Editing a minibinder against a GAF domain-containing protein

The target, a GAF domain-containing protein from Alphaproteobacteria: MTDDEGQREAARLRTLLDTGLLTAAPPPELDAICRAARERFDVPIAFVTLVDRDRLVVKGRAGSDAEELPRSLAFCDYTIRTDKVFVIPDMQADPRFADHPLVIAEPFMRFYAGAPLIYLREIRLGALCVLDVRPREFSPGDRAELAQLADEVVGIIARLEFGDLPRVSPR

The starting binder, 82 residues long: GLERRMHEQAIANHEAIIAELEYDKKFYQDELAKVLKAGPGESQRILERTILYLEYLIRLSKRQIGRNKDMVEEHKKEIRAL

Predicted complex (target, then binder):
Amino acid sequence: MTDDEGQREAARLRTLLDTGLLTAAPPPELDAICRAARERFDVPIAFVTLVDRDRLVVKGRAGSDAEELPRSLAFCDYTIRTDKVFVIPDMQADPRFADHPLVIAEPFMRFYAGAPLIYLREIRLGALCVLDVRPREFSPGDRAELAQLADEVVGIIARLEFGDLPRVSPR
Amino acid sequence: GLERRMHEQAIANHEAIIAELEYDKKFYQDELAKVLKAGPGESQRILERTILYLEYLIRLSKRQIGRNKDMVEEHKKEIRAL
Repeated sequence: MTDDEGQREAARLRTLLDTGLLTAAPPPELDAICRAARERFDVPIAFVTLVDRDRLVVKGRAGSDAEELPRSLAFCDYTIRTDKVFVIPDMQADPRFADHPLVIAEPFMRFYAGAPLIYLREIRLGALCVLDVRPREFSPGDRAELAQLADEVVGIIARLEFGDLPRVSPR
Repeated sequence: GLERRMHEQAIANHEAIIAELEYDKKFYQDELAKVLKAGPGESQRILERTILYLEYLIRLSKRQIGRNKDMVEEHKKEIRAL
């Protein structure tokens, strides 16, 4: 790990802390976006996640009661590395994930797609993700729709942080 | 076709949104410059936060434009393949 990587991660964690979302009651709109993603992509599970220093924190959910996960087990840790939607069509076929605890044991995950939550200064806070126990293809159109829903999540986060500014939300 | 026109309309809508946001950003940048000449204070922080939020909104609209342009290109590929 380079000093530049450490500096970028420190800046990311400060930005995440400054949102206030880690400690705030989850906005109900986040669950609503997760339900919309579940319905749109016909998958059993959707999450809005924040990638903290050592843990993944779930702030929106549909199809699971999960609240957090060690960061070392989080597929979303890969998603936050770029601005692109990260897709694992079949985790059993991917050498990075074939031996993953969530793949080889309950819940036997096979598919993941995550769109990064791209915030201020292009900092990626976490992901809007969908998961399935069956392999899936995820087309360019599917990726664009997931990214659009992720941007809606970010809009909610931004309104939490900046909702106090006068006349800055003309919509 | 209809799908192409929908994406082209979304591009135009976002271009208009960006123009409005760029105008607002310029206004607040000019106000910040006046405040900086007068010395630091609470108005500086509010203006800096406002500019940061407007920059985020502009970036968001630009991402939407990019997505719509990509969908237009995917549609062209599908037509050529037929």

The binder lays its second helix across a site with several kinds of chemistry. The target offers a nonpolar patch around Ile118, Leu120, Val154, Ala158, Phe162, Leu165 and Val168, acidic side chains at Glu122, Asp151 and Asp164, and a helical stretch of small residues including Pro140, Gly141 and Ala147. None of these binders has been made or tested, so all structures and binding effects are predictions. Each mutant is built from the best design so far, the incumbent, and compared with it.

1. Q: Binder Tyr53 rests against target Ala158, Phe162 and Val168, while binder Arg67, also in helix 2, touches target Ala147 and forms a salt bridge with Asp151. What consequence do Y53F and R67A together have for predicted binding?

A: Predicted binding becomes much weaker, and the starting design remains the incumbent. The mutant has no reliable placement on the target, so its contacts cannot be read. Losing a long, charged side chain is a bigger chemical change than losing a hydroxyl, but this pair cannot separate the two.

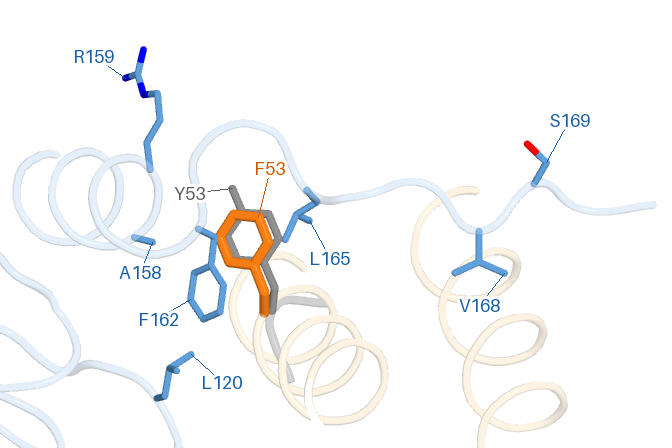
Y53F among target Leu120, Ala158, Phe162, Leu165 and Val168, with the old side chain gray, the new one orange and the target's residues blue. Only one of the repeated predictions is pictured each time, with dashes for its possible hydrogen bonds; the discussion ignores those that don't recur across predictions.

2. Q: In helix 2, binder Leu47 has no lasting contact with the target, and binder Arg59 forms a salt bridge with target Glu122. Would L47W with R59D tighten or loosen the modelled grip?

A: Tighten it, and this mutant becomes the incumbent. Trp47 makes no lasting contact either, and Asp59 puts a negative charge beside the target's negative Glu122, which would ordinarily be unfavorable. The contacts do not explain the gain, and neither edit can claim it alone.

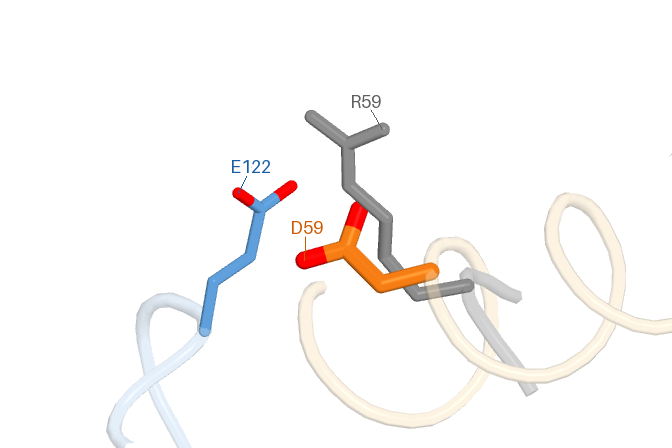
R59D beside target Glu122.

3. Q: Binder Ser61 lies in helix 2 and does not steadily touch the target. Rank S61T against the incumbent: which is predicted to bind more strongly?

A: The mutant appears far stronger and takes over, carrying L47W, R59D and S61T. Thr61 also stays clear of the target, but helix 1 gains contacts: binder Asp24 meets target Pro170, and binder Phe27 meets Ser169 and Pro170. Binder Arg63 gives up its salt bridge to target Asp151. The added methyl group may adjust how the binder's helices sit together, bringing the first against the target's C-terminal tail.

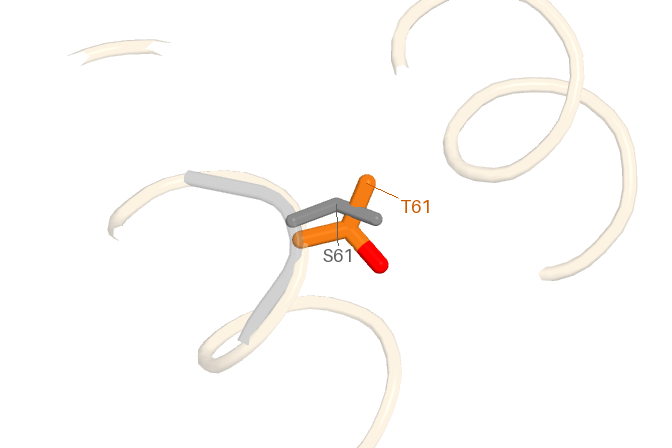
S61T, with no target residue near enough to be drawn.

4. Q: Binder His14, in helix 1, has no stable target contact, and binder Asp59 sits near the like charge of target Glu122. What do H14L and D59N do to computed binding?

A: It becomes much weaker, so both edits are dropped. Asn59 hydrogen-bonds to target Glu122, Leu14 makes no lasting contact, and binder Arg63 regains target Asp151. At the target's tail, binder Asp24 loses its salt bridge to Arg171, Phe27 leaves Ser169, and Tyr28 trades Pro170 for a hydrogen bond to the backbone of Val168. This disturbance of helix 1 may outweigh the friendlier pairing at position 59, though either edit could be its cause.

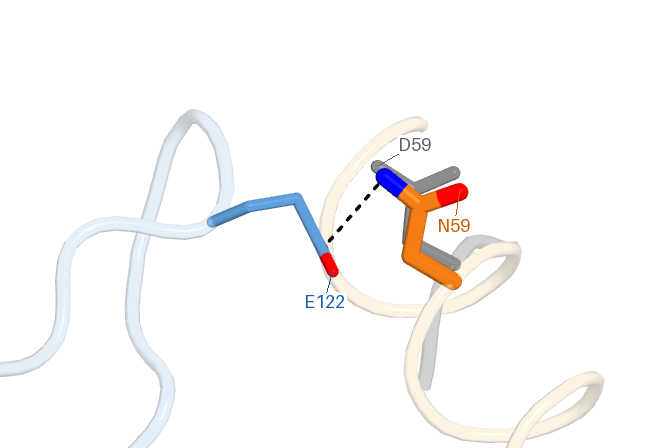
D59N beside target Glu122.

5. Q: Binder Tyr56, in helix 2, covers target Leu120, Val154 and Ala158. Is Y56V expected to tighten or loosen the grip?

A: Loosen it, and the incumbent stays. Val56 reaches only target Leu120. Binder Tyr53 and Leu60 pick up target Ala158 and Val154, and binder Arg63 hydrogen-bonds to the backbone of Ile118. However, binder Leu52, Gln64 and Met71 lose target Arg121, Asp151 and Pro140, respectively. Valine is probably too short to span a patch that an aromatic ring covers in one piece.

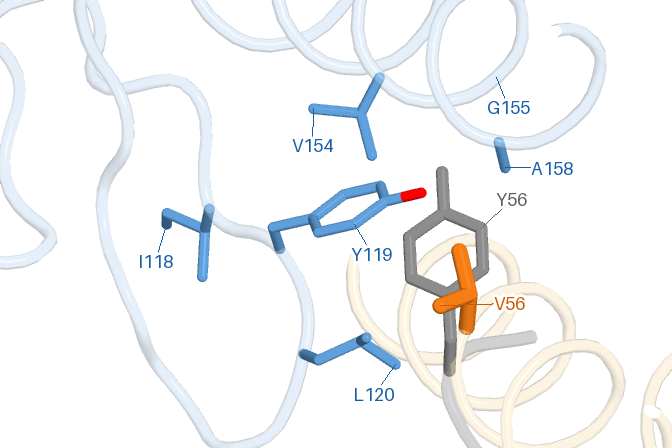
Y56V with target Ile118, Tyr119, Leu120, Val154, Gly155 and Ala158.

6. Q: In the incumbent, binder Arg67 lies along target Ala144 and Ala147, hydrogen-bonds to Gln148 and forms a salt bridge with Asp151. Which has the stronger predicted binding, R67K or the incumbent?

A: The incumbent, by a wide margin. Lys67 keeps target Ala147 and the salt bridge but misses Ala144 and Gln148. Binder Gln64 also loses its hydrogen bond to target Asp151, and binder Leu52 leaves target Arg121. Positive charge alone seems insufficient: arginine's broad, flat guanidinium group can serve several partners at once in a way that lysine's amine cannot.

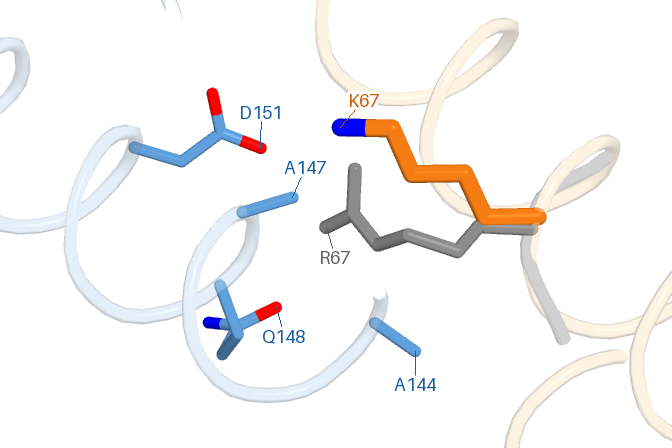
R67K with target Ala144, Ala147, Gln148 and Asp151.

7. Q: Binder Tyr53 now leans on target Phe162. How does Y53D affect predicted binding?

A: Binding is predicted to be far weaker, and the edit is discarded. The mutant finds no dependable position on the target. Aspartate removes an aromatic ring and puts a charge against a nonpolar surface, where shedding its water is likely to be costly.

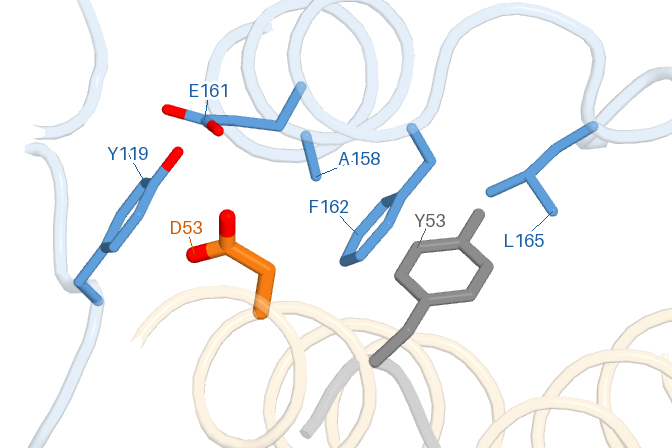
Y53D with target Tyr119, Ala158, Glu161, Phe162 and Leu165.

8. Q: Binder Ala33, in helix 1, has no steady partner on the target. Binder Arg49, in helix 2, touches target Phe162 and Leu165, hydrogen-bonds to the backbone of Glu161 and pairs with Asp164. Would A33E with R49K tighten or loosen the modelled grip?

A: Neither, likely, and the incumbent is kept. Glu33 makes no lasting contact. Lys49 preserves the arginine's interactions and also lies against target Glu161, while binder Ile46 and Tyr53 gain target Leu165. Here a long chain with a positive tip seems to be enough, in contrast to position 67.

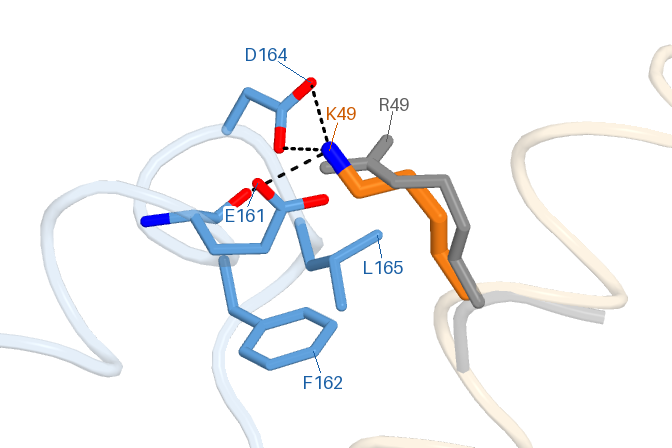
R49K with target Glu161, Phe162, Asp164 and Leu165.

9. Q: Binder Arg67 engages target Ala144, Ala147, Gln148 and Asp151. Rank R67V against the incumbent: which should bind more strongly in the model?

A: The incumbent is predicted to bind more strongly and stays. Val67 touches only target Ala144, and binder Arg63 steps in to pair with target Asp151. Losing arginine's reach and polar bonds probably accounts for the decline. It is smaller than with lysine, perhaps because Arg63 compensates, so keeping the charge at 67 is no guarantee of a milder loss.

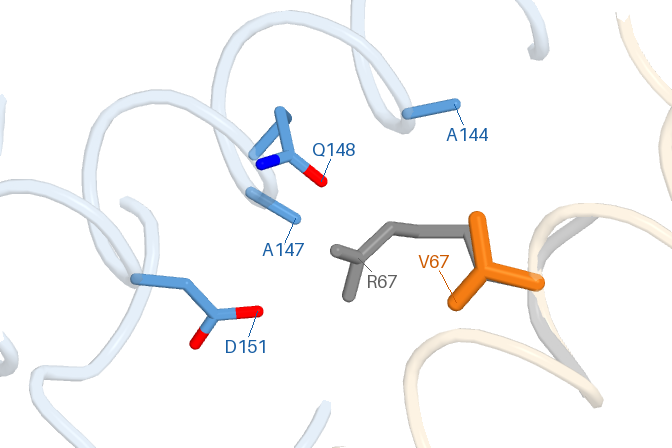
R67V with target Ala144, Ala147, Gln148 and Asp151.

10. Q: Binder Glu15, in helix 1, makes no regular contact with the target, and binder Asp59 is close to target Glu122. What consequence do E15R and D59R have for computed binding?

A: Essentially none, and neither edit is carried forward. Arg15 has no steady partner. Arg59 touches target Glu122 without restoring the starting design's salt bridge. Unless the two edits cancel, the charge at position 59 seems to matter little, which suggests that R59D may not have been the source of the gain in mutant 2.

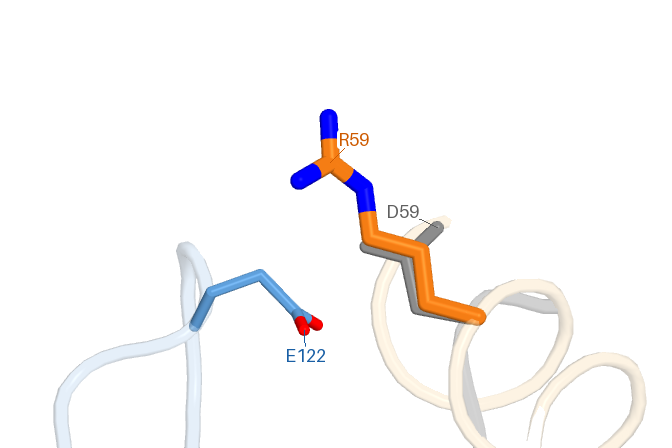
D59R beside target Glu122.

11. Q: Binder Asp24, in helix 1, touches target Pro170 and forms a salt bridge with Arg171. Does D24Y tighten or loosen the predicted grip?

A: Probably neither, so Asp24 remains. Tyr24 still meets target Pro170, but the salt bridge is gone and binder Tyr28 loses that proline. The ion pair may be worth little at the end of the target chain, or the new ring may make up for it.

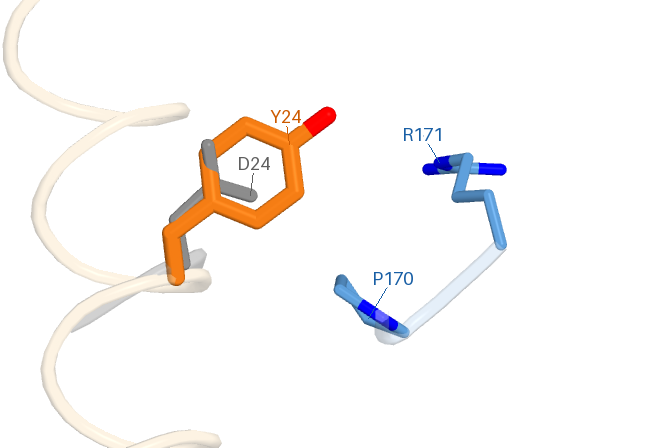
D24Y with target Pro170 and Arg171.

12. Q: Binder Arg67 contacts target Ala144, Ala147, Gln148 and Asp151. A helical turn further on, binder Met71 lies over target Pro140, Gly141 and Ala144. Which is computed to bind more strongly, the incumbent or a mutant with R67W and M71N?

A: The incumbent is far ahead and keeps its place. Trp67 lies against target Ala147, Gln148 and Asp151 without the arginine's polar bonds, and Asn71 only grazes Gln148. Binder Arg63 pairs with target Asp151, but binder Gln64 loses that aspartate and binder Glu74 loses target Pro140. Bulk seems a poor substitute for arginine, and a short amide a poor one for methionine, though their shares of the loss are unknown.

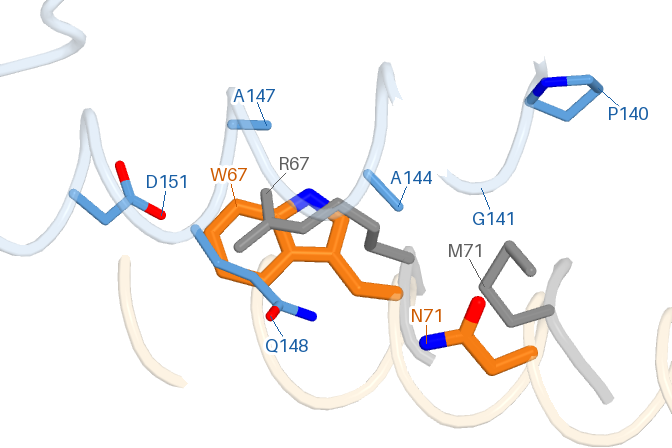
R67W and M71N with target Pro140, Gly141, Ala144, Ala147, Gln148 and Asp151.

13. Q: Binder Arg63, in helix 2, rests on target Ile118, and binder Met71 covers target Pro140, Gly141 and Ala144. What happens to predicted binding with R63K and M71A?

A: It becomes much weaker, and the pair is set aside. The binder shifts on the target, and neither Lys63 nor Ala71 holds a contact. Binder Arg67 loses target Ala144 and Gln148, and binder Gln64 loses target Asp151. Methionine may anchor this end of the helix by reaching down to small target residues, but both mutants that remove it carry a second edit.

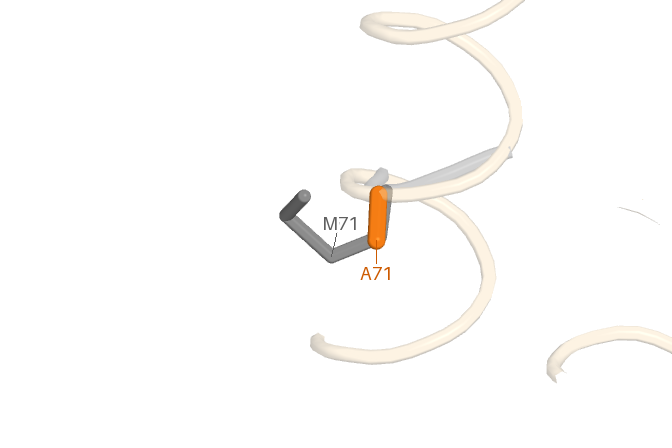
M71A, with the old binder laid onto the new pose and no target residue close enough to be drawn.

14. Q: Binder Tyr53 sits against target Phe162. Would Y53F on its own tighten or loosen the expected grip?

A: Neither, it seems, and the incumbent is unchanged. Phe53 keeps the contact with target Phe162. Together with Y53D, this suggests that the ring matters and the hydroxyl is dispensable. It also points to R67A as the likelier cause of the loss in mutant 1, although that mutant was built on the starting design.

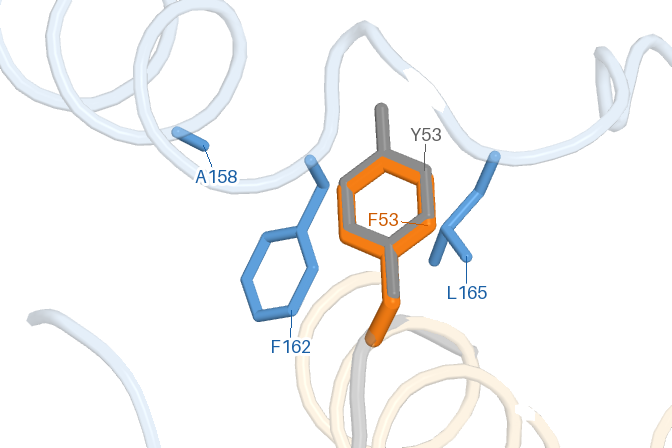
Y53F with target Ala158, Phe162 and Leu165.

15. Q: Binder Asp24 meets target Pro170 and pairs with Arg171. Rank D24I against the incumbent: which is predicted to bind more strongly?

A: Neither; they look equivalent, and the incumbent stands. Ile24 keeps target Pro170 and gives up the salt bridge. Binder Glu31 gains target Val168, while binder Tyr28 loses target Pro170 and binder Arg67 loses target Ala144. Aspartate, tyrosine and isoleucine all touch the proline and fare alike, so this position appears tolerant.

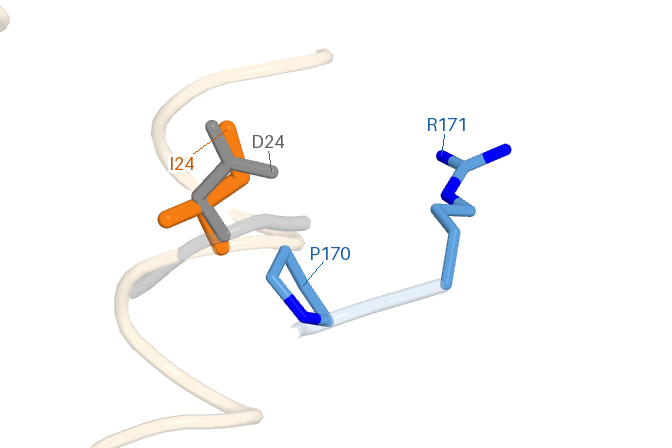
D24I with target Pro170 and Arg171.

The best design overall is mutant 3, which carries L47W, R59D and S61T and is predicted to bind far more strongly than the start, with a confidently modelled interface.

Its sequence: GLERRMHEQAIANHEAIIAELEYDKKFYQDELAKVLKAGPGESQRIWERTILYLEYLIDLTKRQIGRNKDMVEEHKKEIRAL

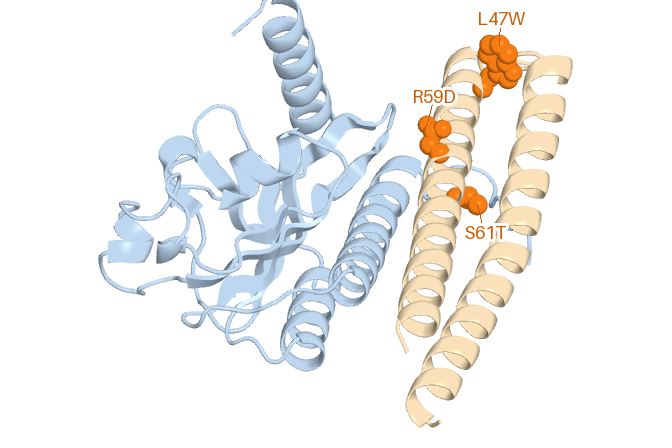
The whole final complex, with the target pale blue, the binder pale orange and the side chains that differ from the start shown as orange spheres.

What does this target want from a binder? The predictions favor an interface carried by helix 2, with aromatic rings on the nonpolar patch: tyrosine or phenylalanine at binder position 53 against target Phe162, and tyrosine at 56 across target Leu120, Val154 and Ala158. They favor arginine specifically at 67, reaching target Ala144, Ala147, Gln148 and Asp151, with binder Gln64 sharing that aspartate. At 49, either arginine or lysine appears to serve target Glu161 and Asp164. Binder Met71 over target Pro140 and Gly141, and binder Arg63 on target Ile118, look worth keeping, though neither was changed alone.

The predictions also favor threonine at 61, which seems to act indirectly by helping binder Tyr23, Asp24, Phe27 and Tyr28 lie along the target's tail from Val168 to Arg171. Position 24 accepts varied side chains, and position 59 shows no clear need to complement target Glu122. They argue against aspartate at 53, a short side chain at 56, any of the replacements tried for Arg67, and judging an edit by a single salt bridge gained or lost.